The target is a thioesterase superfamily protein from Actinomycetes. Its binding site combines an N-terminal strand, two helical stretches and a short loop. The binder is a nanobody (VHH).

Target sequence: MAVYRHRVRYHEADAQGFLFNSRYLELADVAMTEFFRSLGWPYRELIACGADPAVVSAHVTYVKPARFDDVLDVDVRCSRVGRSSFQLDMTVTRDADTIALMELVYVNVDAEAARSRPLPEAVAEVLRECAARSANDGEDG

Starting nanobody: QLQLVESGGGLVQAGGSMRLSCAASGTSFVGAMGWHRQAPGKQRELVARIYGKVTYYDDSVKGRFTISRDNTKNTVYLQMNSLKVEDTAVYYCAAFARYDSPETGDYTQYWGQGTQVTVSS

Modelled complex:
């Protein structure tokens, strides 16, 4: 599901003129929030219902460089839903070209207690629906 | 721009039924859709929401209201049965949709203009 479009800014490029590798994690963060917004949870409402995702693992594969002024699309799919965790797989494209692939594992945390906690059932149910629809390939439209 | 147009509201006696519909028009990627209501002097509250096969209902309407969606018509429906005077409110259609620009594209929540539902005793 295409959730975010980003134009690479001058300050995001490194000395080689490429989008700096850590900036992809920033794109992933925005894409995660837009993903939940598309499901009916603006971030404040997500937090309020007891879902406060923290990244516990990020794997980024850099396929081709992105450069200043490139327009990037970020697609998000849910590939796994656990009791307190979930995985989002993200694809960064420029037109038809794959630029980067990202696999992010999130854990629902209680920020005050600094501990994991189970996903709220409402959130888990929607994430499982997303995972099922991703396996069935865009049948929603 | 995405536009949401509600229809189906009006006056109904307690115990009756009514069906609301909301047609989305415009070019957008549409995510979750739903219905909210606002009674006089009250805050707007979520009544029902649908994403794919997953539905949510406020406890006050559970078992009486059914939300459904026809993706081919880009339309969401709220079937309201066993209506109570307490269900009297303006009902608003809501949708999260992505408005694209050449440089960026973010999801935004869109609202209909609302339709009055009045349940008389």
């Amino acid at each position: 599901m295409a959730v975010y479009r980003h134009r690479v800014r001058y300050h995001e490029a490194d000395a080689q003129g490429f989008l700096f590798n850590s900036r992809y994690l920033e794109l992933a963060d925005v894409a995660m929030t837009e993903f939940f917004r598309s499901l009916g949870w603006p971030y404040r409402e997500l937090i309020a219902c007891g879902a406060d995702p923290a990244v516990v693992s990020a794997h980024v594969t850099y396929v081709k460089p992105a450069r200043f002024d490139d327009v990037l699309d970020v697609d998000v799919r849910c590939s796994r839903v656990g009791r307190s965790s979930f995985q989002l797989d993200m694809t960064v494209t420029r037109d038809a070209d794959t630029i980067a692939l990202m696999e992010l594992v999130y854990v629902n945390v209680d920020a005050e207690a600094a501990r994991s906690r189970p996903l709220p059932e409402a959130v888990a149910e929607v994430l499982r629906e997303c995972a099922a629809r991703s396996a069935n390939d865009g049948e929603d439209g | 721009q995405l536009q949401l147009v509600e229809s189906g509201g009006g006056l109904v006696q307690a115990g009756g039924s009514m069906r609301l519909s909301c047609a989305a028009s415009g070019t957008s990627f549409v995510g979750a859709m739903g219905w909210h209501r606002q009674a006089p002097g009250k805050q707007r509250e979520l009544v029902a929401r649908i994403y794919g096969k997953v539905t949510y209902y406020d406890d006050s309407v559970k078992g009486r209201f059914t939300i459904s969606r026809d993706n081919t018509k880009n339309t969401v429906y709220l079937q309201m049965n066993s209506l109570k005077v307490e269900d009297t409110a303006v009902y608003y259609c809501a949708a999260f949709a992505r408005y694209d620009s050449p440089e960026t594209g973010d999801y935004t929540q869109y609202w209909g203009q609302g339709t009055q539902v009045t349940v008389s005793s």

Residues are numbered sequentially along each chain, not by an antibody scheme, and belong to the nanobody unless marked as the target's. All structures and binding outcomes are computed, not measured. Each design is made from, and compared with, the best so far, called the parent.

## Design 1

True or false: with T108D, the nanobody is predicted to bind less well than the parent?

Result: False; it is predicted to bind better, and T108D is carried forward. This CDR3 position only grazes target R37 before and after. Aspartate may offer that arginine a favorable charge, although no salt bridge appears.

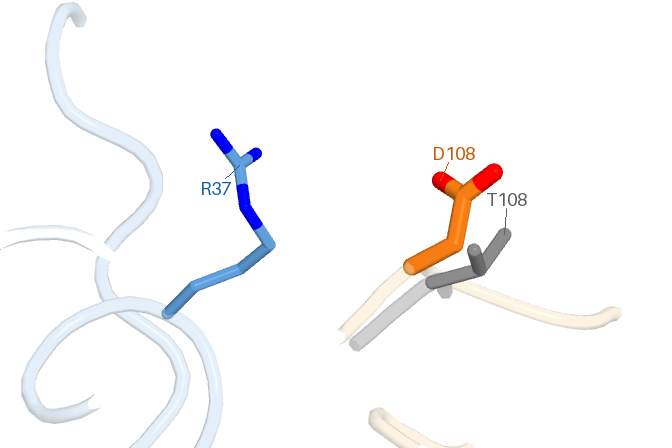
T108D beside target R37, with the old side chain gray, the new one orange and target residues blue. Throughout, dashed lines are the polar contacts of just the one model drawn; the discussion ignores those that don't recur across predictions.

## Design 2

You need a binder at least as good as the parent. Does G52R+S101G clear that bar?

Result: No, its predicted binding falls far short. In CDR2, R52 presses against target E129 and R133, which glycine hardly reached, bringing two positive charges together. Neighboring K53 loses its backbone hydrogen bond to target E129. Position 101 keeps its backbone bond to target R5, so crowding and repulsion at 52 are the likelier cause.

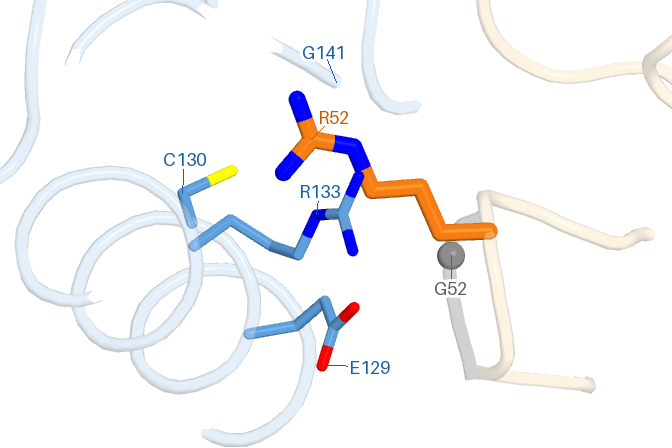
G52R with target E129, C130 and R133.

## Design 3

Does Y51F+T104Y+D108T gain or lose affinity for the target?

Result: Neither; predicted affinity is about the same, and the parent stays. F51 retains tyrosine's contacts, including target L39, E129 and C130, suggesting that the ring matters more than the hydroxyl. Positions 104 and 108 remain peripheral. The contacts do not explain why undoing T108D carries no net cost here.

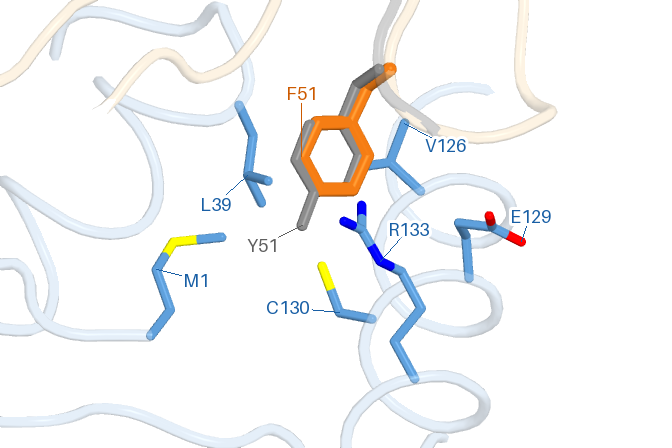
Y51F among target L39, V126, E129 and C130.

## Design 4

Would F29K+Y107E be a gain or a loss for binding?

Result: A large predicted loss. In the parent, F29 in CDR1 touches target A2, while Y107 in CDR3 lies against target V3, R37 and S38. The variant cannot be placed reliably, so its contacts are unknown. Trading both rings for charges probably removes useful packing.

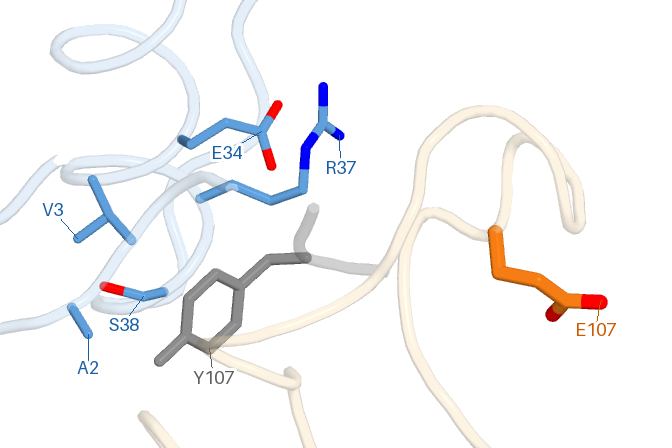
Y107E overlaid on the parent's pose, near target V3, E34, R37 and S38.

## Design 5

Does R98Y+P102G represent an improvement in binding?

Result: Yes, a predicted improvement, and it becomes the parent. Y98 keeps the contact with target V3 while removing a positive charge near target R5, and D100 now meets that arginine. Position 102 still makes little contact, though glycine may relax CDR3. Either mutation could be responsible.

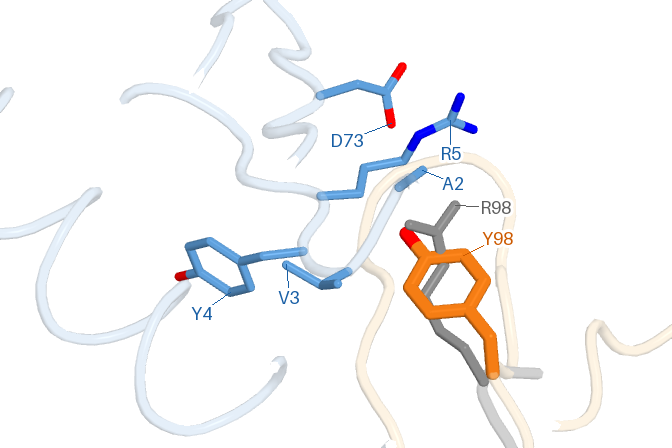
R98Y beside target V3 and R5.

## Design 6

True or false: with Y98R+G105L+D106G, the nanobody is no longer expected to bind as well as the parent?

Result: False; modelled binding improves, making this the new parent. L105 keeps glycine's backbone hydrogen bond with target R5 and adds packing along the target's A2, V3, Y4 and R5. G106 removes a negative charge beside target E34. The restored R98 bonds to the backbone of target A2 but again sits near target R5. Added packing and reduced repulsion at 106 plausibly help, though neither is tested alone.

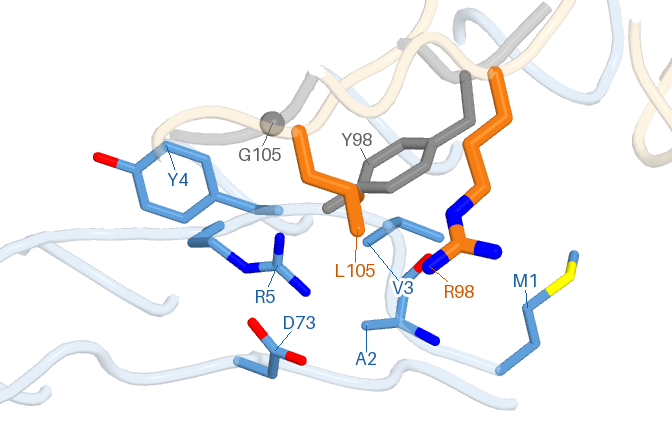
G105L and Y98R along target A2, V3, Y4 and R5.

## Design 7

Does F96Y clear the bar of binding at least as well as the parent?

Result: Yes, it roughly matches the parent in the prediction, without replacing it. Either ring at this CDR3 position rests against target R37, G40 and P42, and the hydroxyl finds no new partner.

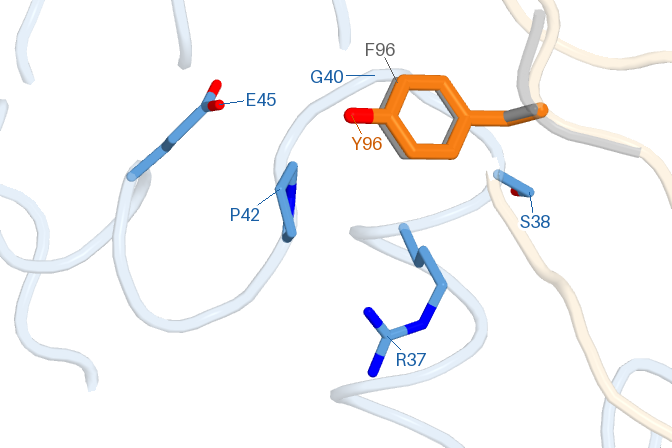
F96Y against target R37, G40 and P42.

## Design 8

Does affinity rise or fall with R49N+K53W+E103N?

Result: Predicted affinity falls sharply. N49 hydrogen-bonds to the backbone of target G40, where arginine packed, and N103 bonds to target R7. W53 still touches target E129 but loses the backbone bond to it. The new bonds apparently cannot make up for a disturbed CDR2.

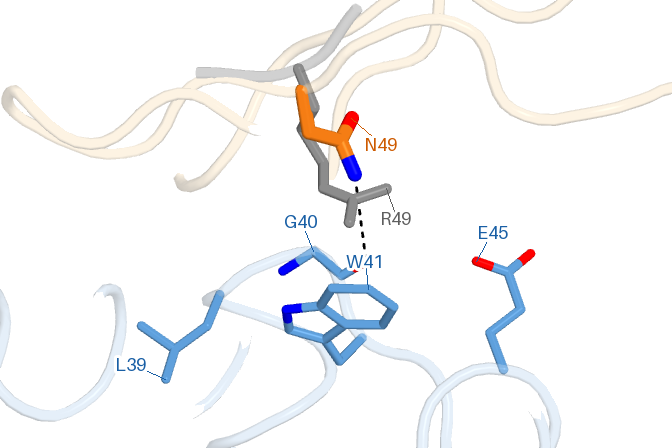
R49N near target L39, G40 and W41.

## Design 9

Would binding gain or lose from Y51R+F96K+D108R?

Result: It is predicted to lose heavily. The mutations remove the ring lying on target L39, V126, E129 and C130 and the ring covering target R37, G40 and P42. No trustworthy pose emerges, so lost packing and repulsion from target R37 and R133 remain inferences.

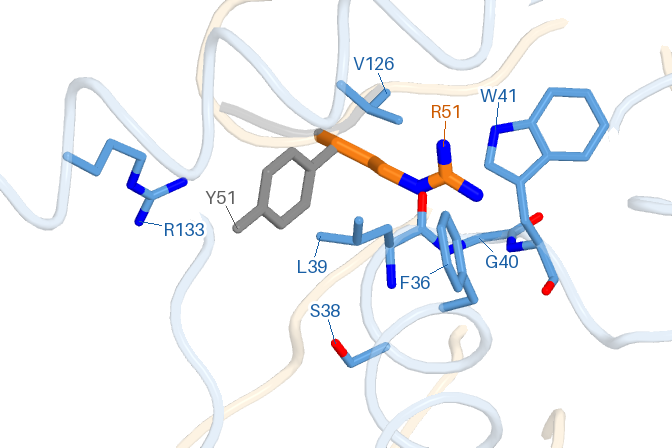
Y51R overlaid on the parent's pose, near target L39, V126 and R133.

## Design 10

Is F29T+Y107L+D108S an improvement in binding?

Result: No, a predicted regression. T29 largely gives up phenylalanine's contact with target M1, and S108 removes the negative charge near target R37. L107 still reaches target V3, R37 and S38 and even adds a backbone hydrogen bond, so the contacts single out no culprit.

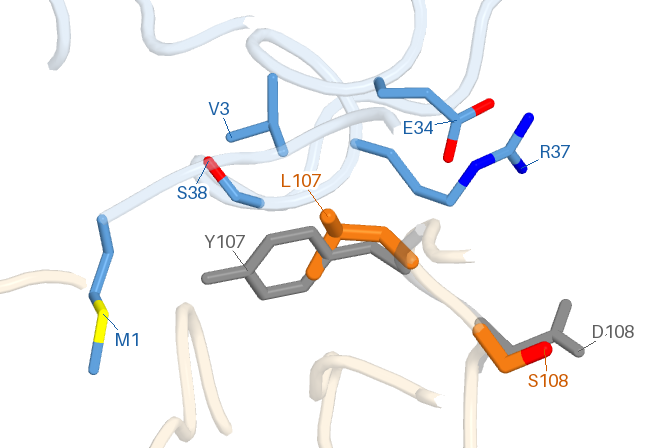
Y107L and D108S with target V3, E34, R37 and S38.

## Design 11

True or false: F29R+R49H+Y51L leaves the nanobody with weaker predicted binding than the parent?

Result: True, by a wide margin. L51 touches target L39 but misses the target's V126, E129 and C130. H49 shifts from target G40 to W41, and R29 scarcely reaches target M1. Backbone hydrogen bonds from A32 to target S38 and from K53 to target E129 also vanish, suggesting that the nanobody has slipped.

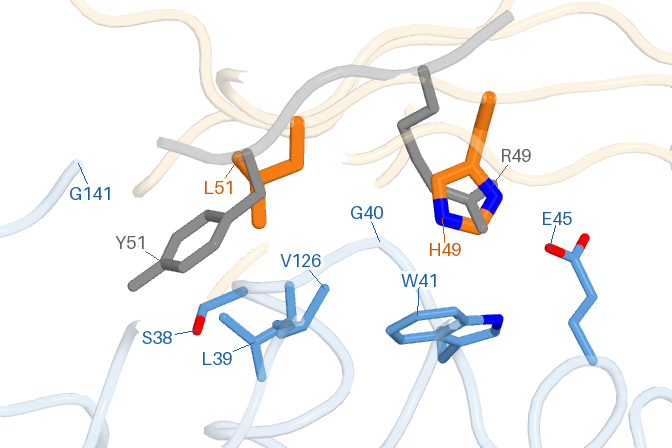
Y51L and R49H with target L39, G40, W41 and V126.

## Design 12

You want to match or beat the parent. Does R49N+K53R+F96S qualify?

Result: No, its computed binding falls short. N49 and S96 hydrogen-bond to the target backbone at L39 and R37, respectively, but abandon the packing on target G40 and P42. R53 loses the backbone bond to target E129. Small polar groups seem poor substitutes for the broader contacts they replace.

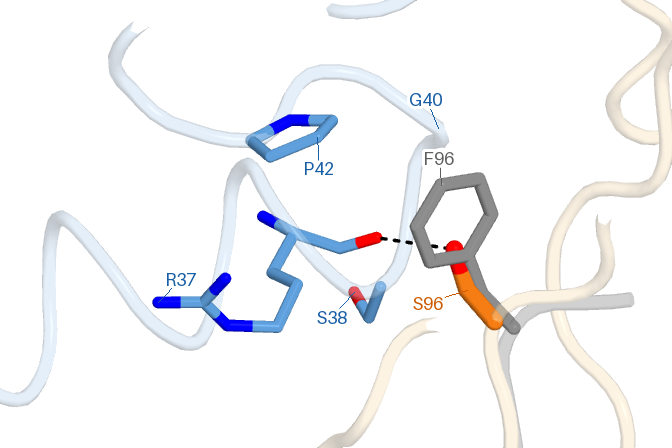
F96S beside target R37, S38, G40 and P42.

## Design 13

Does F29D+T104E+G106E gain or lose affinity?

Result: It loses predicted affinity. Contacts hardly change: D29 still meets target M1, and both glutamates stay at the fringe. E106 does return a negative charge to the vicinity of target E34, a possible but unproven cause.

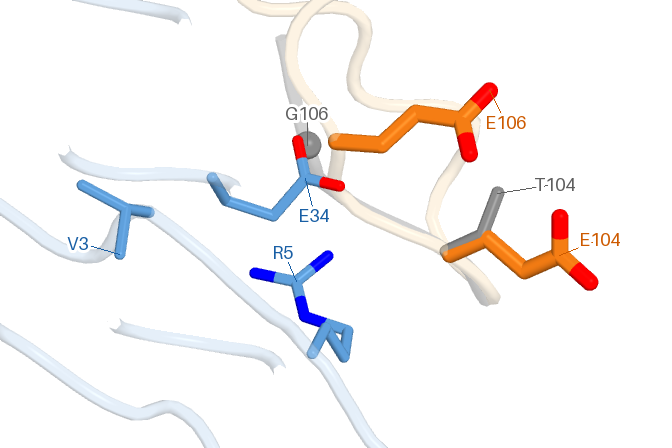
G106E and T104E near target V3, R5 and E34.

## Design 14

Would G102V be a gain or a loss for binding?

Result: Neither, by prediction, so the parent stays. V102 loses glycine's backbone hydrogen bond to target R5, but S101 forms one instead. The tip of CDR3 appears able to adjust.

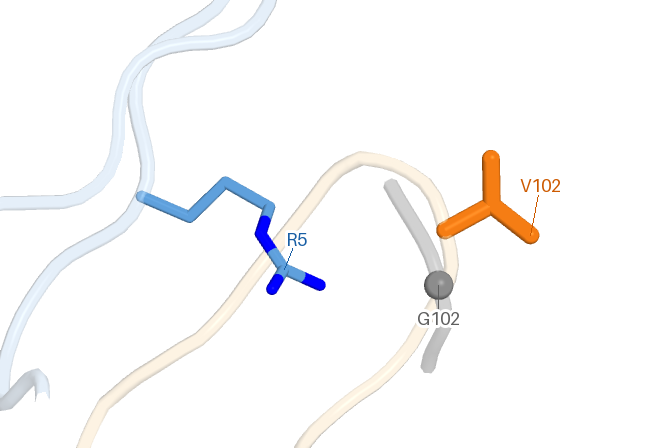
G102V beside target R5.

## Design 15

Does V54L improve binding to the target?

Result: No, it is a large predicted regression. Leucine touches the same target residues as valine, E125, V126 and E129, yet K53 loses its backbone hydrogen bond to target E129. The longer side chain may push CDR2 away from the helix, so even a conservative swap can be costly.

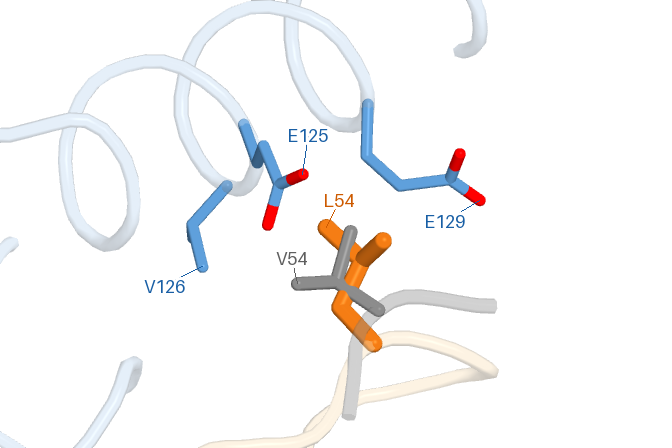
V54L against target E125, V126 and E129.

## Design 16

True or false: with G102Q, the nanobody is expected to bind less well than the parent?

Result: False; modelled binding is about equal, and the parent stays. As with valine, the new residue only brushes target R5 and V71, while S101 takes over the backbone bond to target R5.

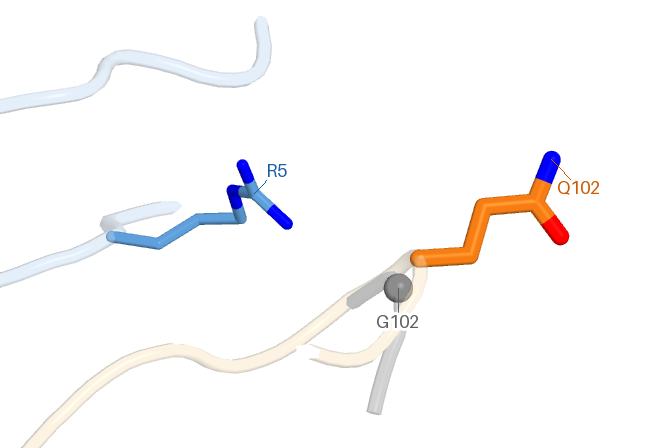
G102Q beside target R5.

## What the target wants

Design 6 ranks highest, with predicted binding far better than the start and a confidently modelled interface. It carries P102G+G105L+D106G+T108D.

Final sequence: QLQLVESGGGLVQAGGSMRLSCAASGTSFVGAMGWHRQAPGKQRELVARIYGKVTYYDDSVKGRFTISRDNTKNTVYLQMNSLKVEDTAVYYCAAFARYDSGETLGYDQYWGQGTQVTVSS

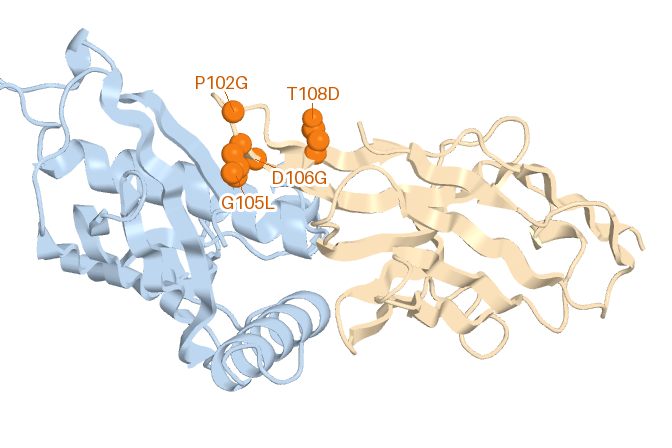
The final complex, with the target pale blue, the nanobody pale orange and side chains that differ from the start as orange spheres.

The predictions favor aromatic rings at 51, 96 and 107 against the target's helices and loop. Phenylalanine or tyrosine serves at 51 and 96. Designs with smaller or charged residues at these three positions, or without F29, all fare worse, though each carries other mutations.

They also favor a closely fitted CDR2 that keeps R49, G52, K53 and V54. Every design seen to lose the backbone hydrogen bond between position 53 and target E129 ranks lower, so avoid added bulk from 52 to 54. Preserve the backbone pairing of A32 with target S38 too.

In CDR3, the favored combination is hydrophobic L105 along the target's N-terminal strand, glycine rather than an acid at 106 near target E34, and aspartate at 108 near target R37. Position 102 tolerates glycine, valine or glutamine. Throughout, the predictions argue against crowding CDR2 or giving up ring packing for extra hydrogen bonds.